Fitting an antibody Fv to a charged and hydrophobic site on Sbal_1871

This site on the UPF0260 protein Sbal_1871 from Shewanella baltica posed a mixed chemical problem: an antibody had to cover a hydrophobic loop while accommodating the acidic and basic side chains around it. All structures and outcomes here came from a structure prediction model, and no binding was measured.

Target: MAFWQSKTLAQMSATEWESLCDGCGKCCLNKLIDDETEDLYYTNAACLLLDHQTAGCQHYSDRFTHVPQCTVITIDNIHELTWLPDSCAYRRLAAGRELPSWHPLLTGSKEAMHLAGMSIQGKVVDERRVKDIEDHIVLWPLKDVD

Starting Fv: VH: QVQLQESGPGLVKPSETLSLTCTVSGFDPDAYNIHWVRQAPGKGLEWLGVIQAMGNTHYNTPFTSRLTISVDTSKNQFSLKLSSVTAADTAVYYCARDRALIFDHWGQGTLVTVSS VL: EIVLTQSPDFQSVTPKEKVTITCRASQSVERRLHWYQQKPDQSPKLLIKHVSELVSGIPSRFSGSGSGTDFTLTINSLEAEDAATYYCQQQNQYPLTFGQGTKLEIK

Co-folded model of the target and the binder:
């Protein structure tokens, strides 16, 4: 049995926990929340550290030196991060769901995820080039059918 | 002031490629999503697809094999190409600007007739 | 694909009457439902965004309500210039879709 099937989230090692991230890049996108309705809007404006082709953070180990406000997903805060995509492995496992079929732990690479259109690969702009963030609100596939 | 204007040939022969241009002014074409919508005579509005600022496209399912939407930001021009046209493709074609998931500005539309 | 079904398809109306047009979505579009007015030989014009937000410059006799799957456009005290075709449109997921339209004519 794979560790994500046999262990609770609290039982996972740091290495196992980190490996659950599919690397889709959506958590590194700028997001807007309407003050009145609490509607959530994703943009295509990506964190300056995000690699647009790999969908990976360029300075992951020291990212807080560059972006002090970067979010860390933990067992303690996962239920509070309501802006995470429903496709996110952390959200899926916390809800008792299985990993999606394209997940890198199942397929061995990010390729199936990119081909399924579930990552930011090639679909974002550096946040530093953005003049008006509302102009960059776009639709993303946040839910999956798998 | 925000303006969009469609242009292209009014008549296209069946089986050929329909090619349209949307020329924009009053905003940065790099920063906005541009959609194409068409309307057959006497019929409703049909969404064709979108090109997002970074060049990513999404097409309505019936058109995925025939439709190409592109941009030339240096000319402030968006383009639509629809291959293998038939009489069913006769319509007024609009380009529209999307801001915050709303079509806030539309072009005037251009009629394309597909006829022998 | 999210199907938007408007009702009625057509209505002939007397000025000053209240007109109600409905739009039903085949699945939730949350609040990402917009209403457009199209007069003959013109491009569509945005009336109401996000269900109920009246666009600047649109007369206050227009209003919208609803959420999720059931939405309503209301014209209180119809005027002659309101003769047009009205469309609902969802922008919650691709492909973007429009209702089939509701044509209002003046008696």
């Amino acid at each position: 049995m794979a560790f994500w099937q046999s262990k609770t989230l609290a039982q996972m090692s740091a290495t196992e926990w980190e490996s659950l991230c599919d690397g889709c890049g959506k958590c590194c996108l700028n997001k807007l929340i309407d003050d009145e309705t609490e509607d959530l809007y994703y943009t295509n404006a990506a964190c300056l550290l995000l690699d647009h082709q790999t969908a990976g953070c360029q300075h992951y180990s020291d990212r807080f030196t560059h972006v002090p406000q970067c979010t860390v997903i933990t067992i303690d805060n996962i239920h509070e991060l309501t802006w995470l995509p429903d496709s996110c492995a952390y959200r899926r496992l916390a809800a008792g769901r299985e990993l999606p079929s394209w997940h890198p732990l199942l397929t061995g690479s990010k390729e199936a995820m990119h081909l399924a259109g579930m990552s930011i690969q090639g679909k974002v702009v550096d946040e530093r080039r953005v003049k008006d963030i509302e102009d960059h609100i776009v639709l993303w596939p946040l839910k999956d059918v798998d | 002031q925000v303006q969009l204007q469609e242009s292209g040939p009014g008549l296209v022969k069946p089986s050929e490629t329909l090619s349209l241009t949307c020329t924009v002014s009053g905003f940065d074409p790099d920063a906005y999503n541009i959609h194409w919508v068409r309307q057959a005579p006497g019929k409703g509005l049909e969404w064709l697809g979108v090109i997002q600022a970074m060049g990513n496209t999404h097409y309505n399912t019936p058109f995925t094999s025939r439709l190409t939407i592109s941009v030339d930001t240096s000319k402030n021009q968006f383009s639509l190409k629809l291959s293998s046209v038939t009489a069913a493709d006769t319509a007024v074609y609009y380009c529209a600007r999307d801001r915050a998931l709303i079509f806030d500005h539309w072009g005037q539309g251009t009629l394309v007739t597909v006829s022998s | 694909e999210i199907v938007l079904t408007q009702s009625p398809d057509f209505q002939s109306v007397t000025p000053k009457e209240k007109v109600t047009i409905t739009c039903r979505a085949s699945q939730s579009v949350e609040r990402r439902l917009h209403w457009y007015q199209q007069k003959p030989d013109q491009s569509p014009k945005l009336l109401i965004k996000h269900v109920s937000e009246l666009v600047s410059g649109i007369p206050s006799r227009f209003s919208g309500s609803g959420s999720g799957t059931d939405f309503t456009l209301t014209i209180n005290s119809l005027e002659a210039e309101d003769a047009a075709t009205y469309y609902c449109q969802q922008q919650n997921q691709y492909p973007l879709t429009f209702g089939q339209g509701t044509k209002l004519e003046i008696k």

Numbering is sequential along each chain. Initially, VH Leu101 lay against target Tyr41, Ile137, Val138 and Leu139, while VH Arg99 formed salt bridges with target Asp132, Glu134 and Asp135. Each trial was built on and compared with the parent sequence, meaning the best design up to that point.

Trial 1 made VL Arg32Asp, replacing an arginine that hydrogen-bonded to the target's Leu40 backbone and rested on its Tyr41. Computed binding went down sharply, and the complex could not be placed reliably. A short, acidic side chain probably could not reproduce either contact.

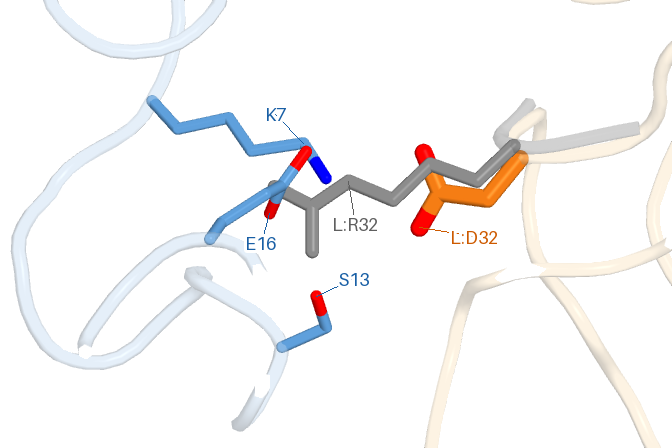
VL Arg32Asp near target Lys7, Ser13 and Glu16, with the old binder overlaid on the new pose (old side chain gray, new orange, target blue). In every panel, a dashed line is a polar contact in that particular model; the text counts only contacts that most of the models share.

Trial 2 combined VH Ala31Ile with VL Arg32Leu/Tyr94Trp. The alanine had grazed target Asp135, the arginine had held target Leu40 and Tyr41, and the tyrosine had covered target Leu139. The variant was far inferior by the score. No dependable pose emerged, and although losing VL Arg32 again was a plausible cause, any of the three could have contributed.

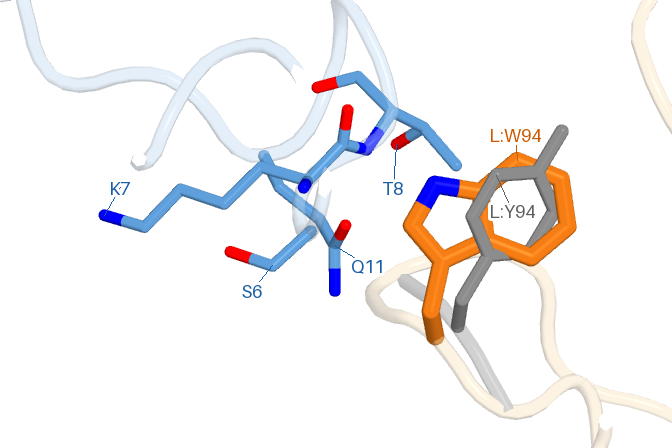
VL Tyr94Trp near target Ser6, Lys7, Thr8 and Gln11, with the old binder overlaid on the new pose.

Trial 3 introduced VH Asn33Gln/Met54Gly/His58Asn. The asparagine had brushed target Ile137 and Val138, the methionine had brushed target Asn44 and Val124, and the histidine had no lasting partner. Computed binding went up, and this became the parent sequence. VH Gln33 hydrogen-bonded to the target's Ile137 backbone, and the VH Ala53 backbone to target Asn44, although VH Tyr32 lost its bond to target Asp135. Glutamine's reach and glycine's flexibility may have helped, but neither was tested alone.

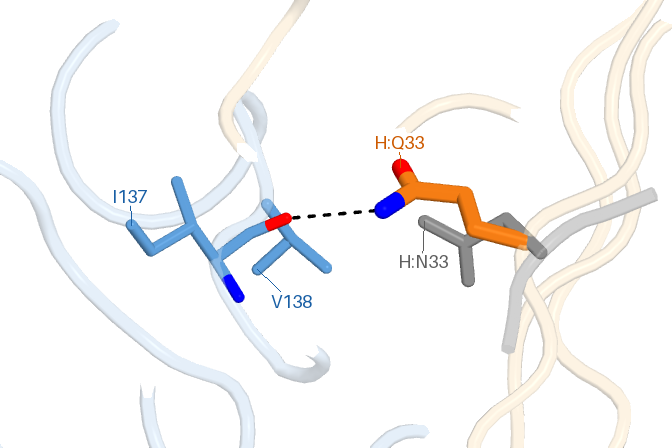
VH Asn33Gln beside target Ile137 and Val138.

Trial 4 tested VH Ala100Ile, where alanine only just reached target Glu134 and Ile137. Computed binding was essentially unchanged, so the mutation was dropped. Isoleucine packed against both, but VL Glu30 now approached target Asp39, and repulsion may have offset the added packing.

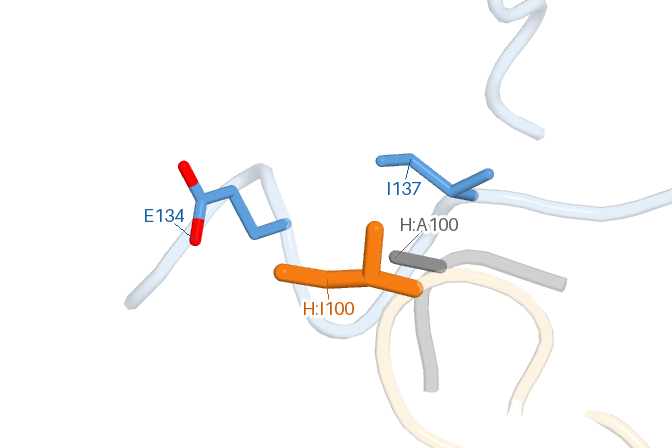
VH Ala100Ile beside target Glu134 and Ile137.

Trial 5 made VH Gln52Tyr/Gly55Asn. The glutamine had lain on target Val138 and hydrogen-bonded to target Trp140, while the glycine made no consistent contact. The pair was about level by the score and was not kept. Tyrosine packed on both target residues and VH Asp30 paired with target Arg129, but the VH Asp28 salt bridge to target Lys131 and the bond to target Asn44 disappeared, suggesting an even trade.

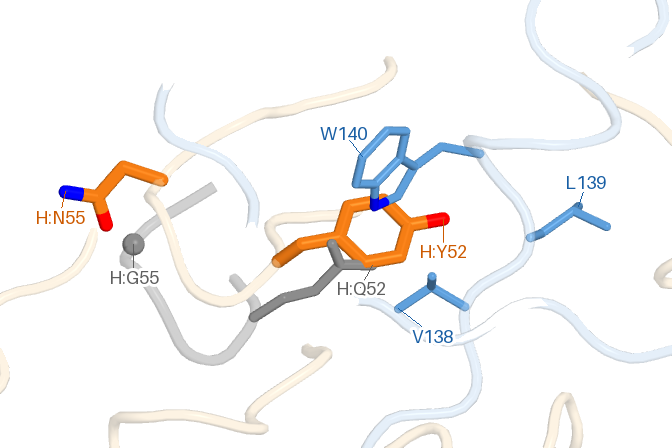
VH Gln52Tyr/Gly55Asn with target Val138, Leu139 and Trp140.

Trial 6 joined VH Gly54Met/Leu101Arg to VL Asn92Asp. The glycine had skimmed target Gly122 and Val125, the leucine had covered the hydrophobic patch, and the asparagine had hydrogen-bonded to target Lys143. This was expected to be a much weaker binder, and its placement was uncertain. Forcing arginine's charge onto a nonpolar surface was the likeliest problem, though it was not isolated.

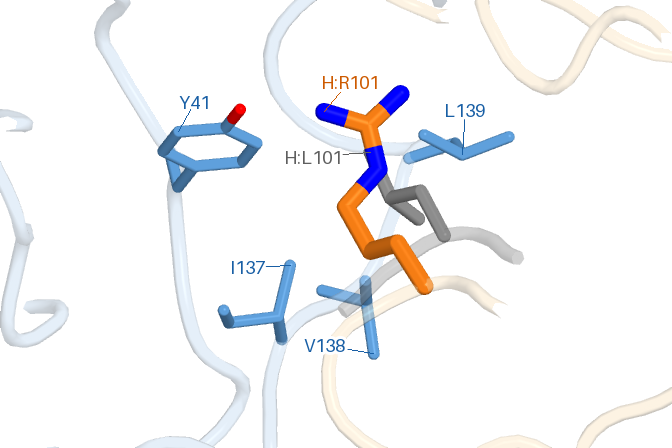
VH Leu101Arg with target Tyr41, Ile137, Val138 and Leu139.

Trial 7 paired VH Gln52Gly with VL Asn92Leu, changing the partner of target Val138 and Trp140 and that of target Lys143. Computed binding went down steeply. Glycine made no stable contact, leucine grazed target Leu139, and the Fv shifted, losing its hydrogen bonds to target Ile137 and Asn44. Removing the VH side chain may have left the interface unsupported.

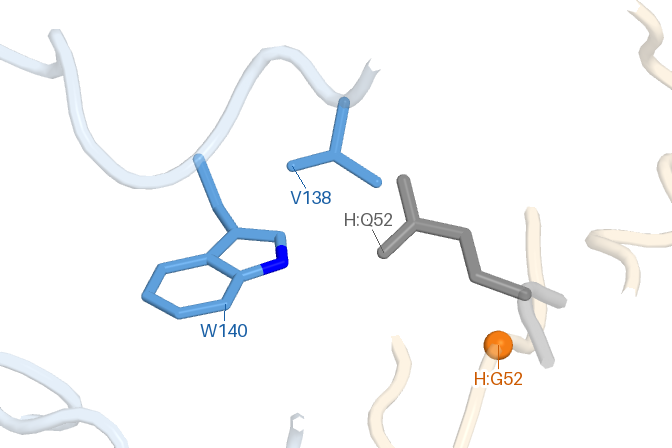
VH Gln52Gly with target Val138 and Trp140.

Trial 8 took VL Asn92Leu alone, again replacing the hydrogen-bond partner of target Lys143. It was slightly superior by the score and was carried forward. Leucine's faint contact with target Leu139 hardly explained the gain, but the result pointed to VH Gln52Gly as the damaging mutation in trial 7.

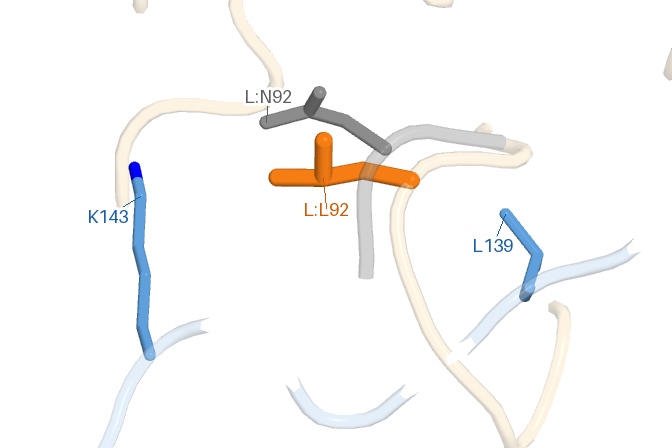
VL Asn92Leu with target Leu139 and Lys143.

Trial 9 made VL Gln91Phe at a position in marginal contact with target Leu139. Computed binding held steady, and the parent sequence stayed. The ring only brushed target Tyr41 and Leu139. New hydrogen bonds to the target's Glu134 and Asp135 backbone may have balanced the packing that VH Leu101 lost on target Tyr41 and Val138.

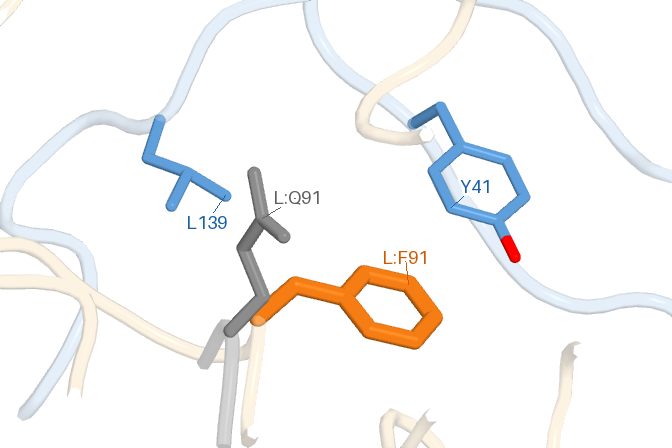
VL Gln91Phe with target Tyr41 and Leu139.

Trial 10 combined VH Asn56Thr with VL Glu30Trp. The asparagine had leaned on target Lys123, and the glutamate had formed a salt bridge with target Lys143. By the score, the variant was far inferior. Threonine kept its packing and bonded to the target's Gly122 backbone, while tryptophan lay on target Asp39. The Lys143 bridge was gone, as were those from VH Arg99 to target Asp132 and Glu134, so lost charge pairing was a likely cause.

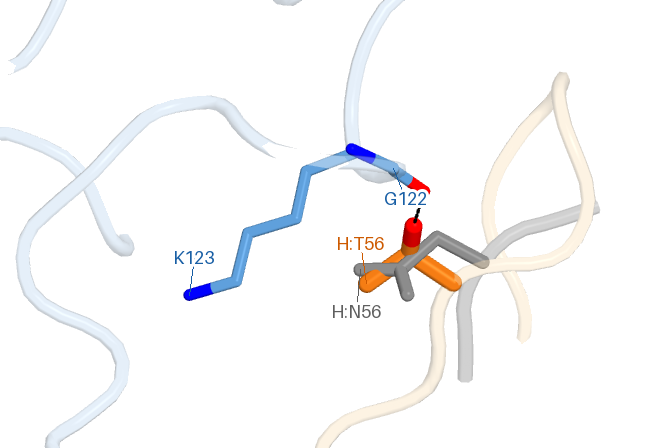
VH Asn56Thr with target Gly122 and Lys123.

Trial 11 introduced VH Gln52Tyr/Asp98Leu. The glutamine had rested on target Val138, and the aspartate had no regular target partner. The result was expected to be a stronger binder and became the parent sequence. In a shifted pose, leucine covered target Val138, tyrosine lay against target Lys123, and VH Asp28 and Asp30 both paired with target Arg129. Earlier bonds from VH Gln33 to target Ile137, VH Ala53 to target Asn44 and VH Arg99 to target Asp132 were lost. Exchanging a charge for a nonpolar group beside the hydrophobic loop plausibly helped, since tyrosine had brought no gain in trial 5, but the two mutations may have cooperated.

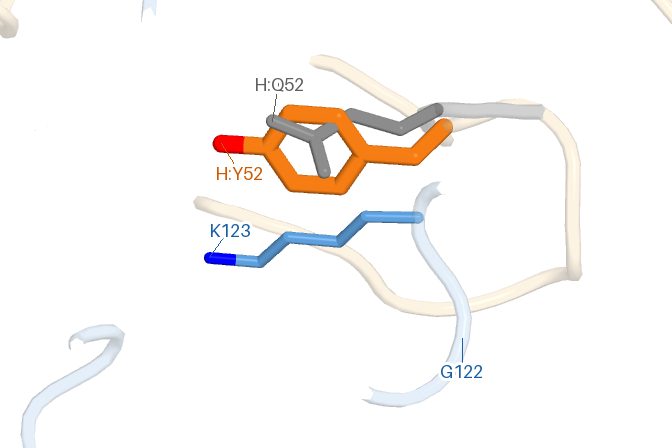
VH Gln52Tyr near target Gly122 and Lys123, with the old binder overlaid on the new pose.

Trial 12 tested VL Glu30Asn, at the salt-bridge partner of target Lys143. Computed binding went down. Asparagine found no lasting contact, and VH Asn56 and Leu98 lost their packing on target Lys123 and Val138, respectively. The shorter, neutral amide apparently could not replace the ion pair.

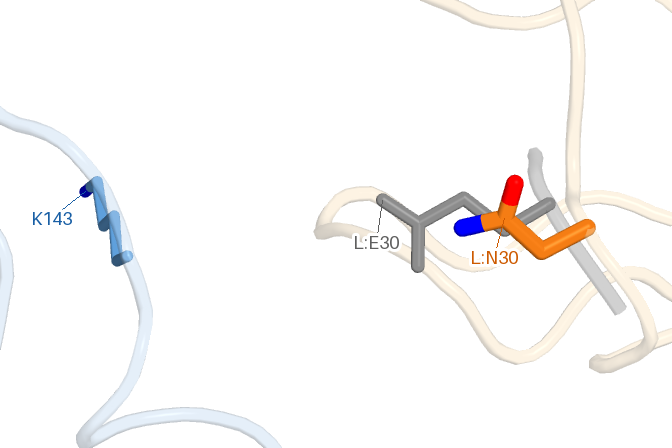
VL Glu30Asn with target Lys143.

Trial 13 made VH Tyr52Trp/Gly54Pro. The tyrosine had packed on target Lys123, and the glycine had lightly touched target Gln53 and Gly122 through Val124. Computed binding scarcely moved, and neither mutation was retained. Tryptophan spread over target Asn44, Lys123, Val138 and Trp140, and proline over target Lys123 through Val125. However, the pose shifted, costing a backbone bond to target Val124 and packing on target His136, which perhaps cancelled the benefit.

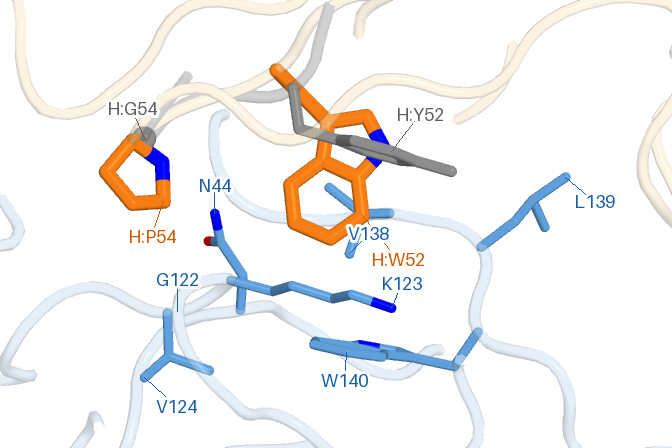
VH Tyr52Trp/Gly54Pro near target Asn44, Lys123, Val124, Val138 and Trp140, with the old binder overlaid on the new pose.

Trial 14 paired VH Tyr52Gly with VL Gln91Phe, replacing the ring on target Lys123 and a glancing contact with target Leu139. A much weaker binder was expected. Glycine held nothing, phenylalanine still only grazed the target, and the Fv moved, breaking both bridges to target Arg129. Because the VL mutation had been neutral earlier, the missing VH side chain was the probable cause.

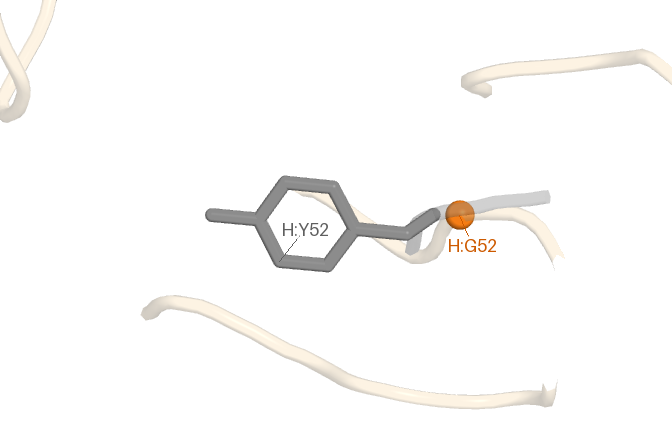
VH Tyr52Gly with the old binder overlaid on the new pose and no target residue near enough to draw.

Trial 15 made VH Tyr52Gln/Gly54Met, restoring the starting residues at two positions that faced the target's Lys123 loop. It was comparable by the score and was not adopted. The pose shifted, with glutamine on target Val138 and methionine on target Lys123 and Val124. Apparently neither the tyrosine nor the glycine was essential once VH Leu98 was present.

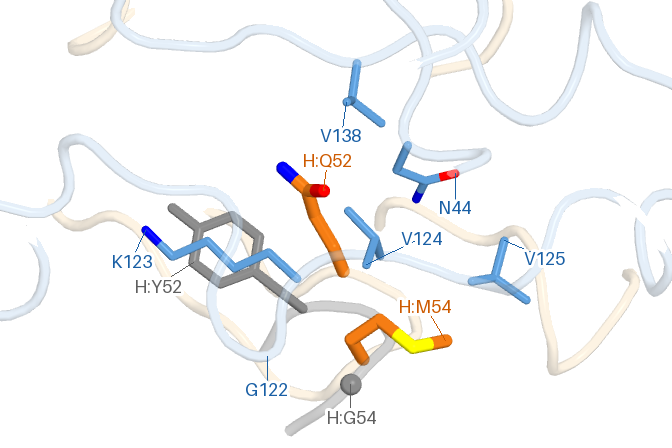
VH Tyr52Gln/Gly54Met with target Asn44, Gly122 through Val125, and Val138.

Trial 16 introduced VH Asp30Glu/Gln33Tyr/Gly54Thr. The aspartate had paired with target Arg129, the glutamine had brushed target Val138, and the glycine had skimmed the target's Lys123 loop. Computed binding went down heavily, with no trustworthy pose. All three residues grew, so crowding was possible, but there were no contacts to confirm it.

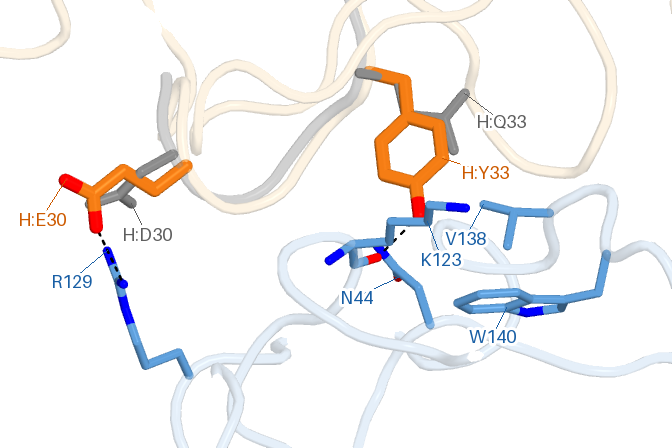
VH Asp30Glu/Gln33Tyr with target Asn44, Lys123, Arg129, Val138 and Trp140.

The best design was therefore that of trial 11, carrying VH Asn33Gln/Gln52Tyr/Met54Gly/His58Asn/Asp98Leu and VL Asn92Leu. It was far superior to the start by the score, and its interface was predicted with confidence.

Final Fv: VH: QVQLQESGPGLVKPSETLSLTCTVSGFDPDAYQIHWVRQAPGKGLEWLGVIYAGGNTNYNTPFTSRLTISVDTSKNQFSLKLSSVTAADTAVYYCARLRALIFDHWGQGTLVTVSS VL: EIVLTQSPDFQSVTPKEKVTITCRASQSVERRLHWYQQKPDQSPKLLIKHVSELVSGIPSRFSGSGSGTDFTLTINSLEAEDAATYYCQQQLQYPLTFGQGTKLEIK

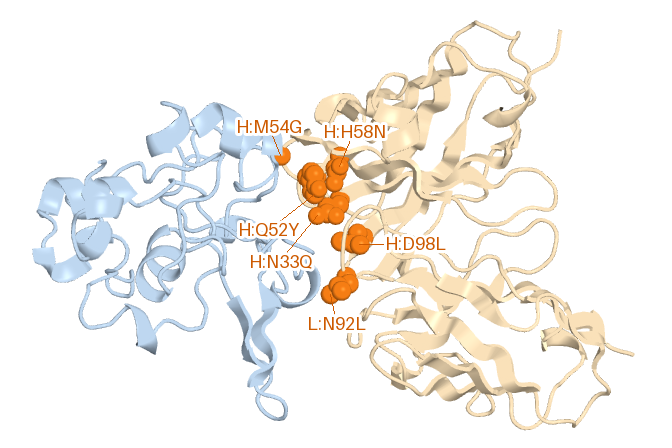
The whole final complex, with the target pale blue, the binder pale orange and side chains that differ from the start as orange spheres.

Overall, the predictions favored a nonpolar center, with VH Leu98, VH Leu101 and VL Tyr94 covering target Ile137 through Leu139. Around it they favored complementary charges: VH Asp28 and Asp30 at target Arg129, VH Arg99 at target Asp135, and VL Glu30 at target Lys143. Backbone hydrogen bonds completed the fit, from VH Ala53, Gly55 and Asn56 to target Gly122 through Val124, and from VH Ala100 and Leu101 to target Asp135 and Ile137. VH position 52 appeared to need a substantial side chain, with glutamine, tyrosine and tryptophan all tolerated.

The predictions disfavored glycine at VH 52, aspartate in place of VL Arg32, loss of the acid at VL 30 and, less certainly, a charge at VH 101. Extra bulk at VH 100 or VL 91 brought no computed gain.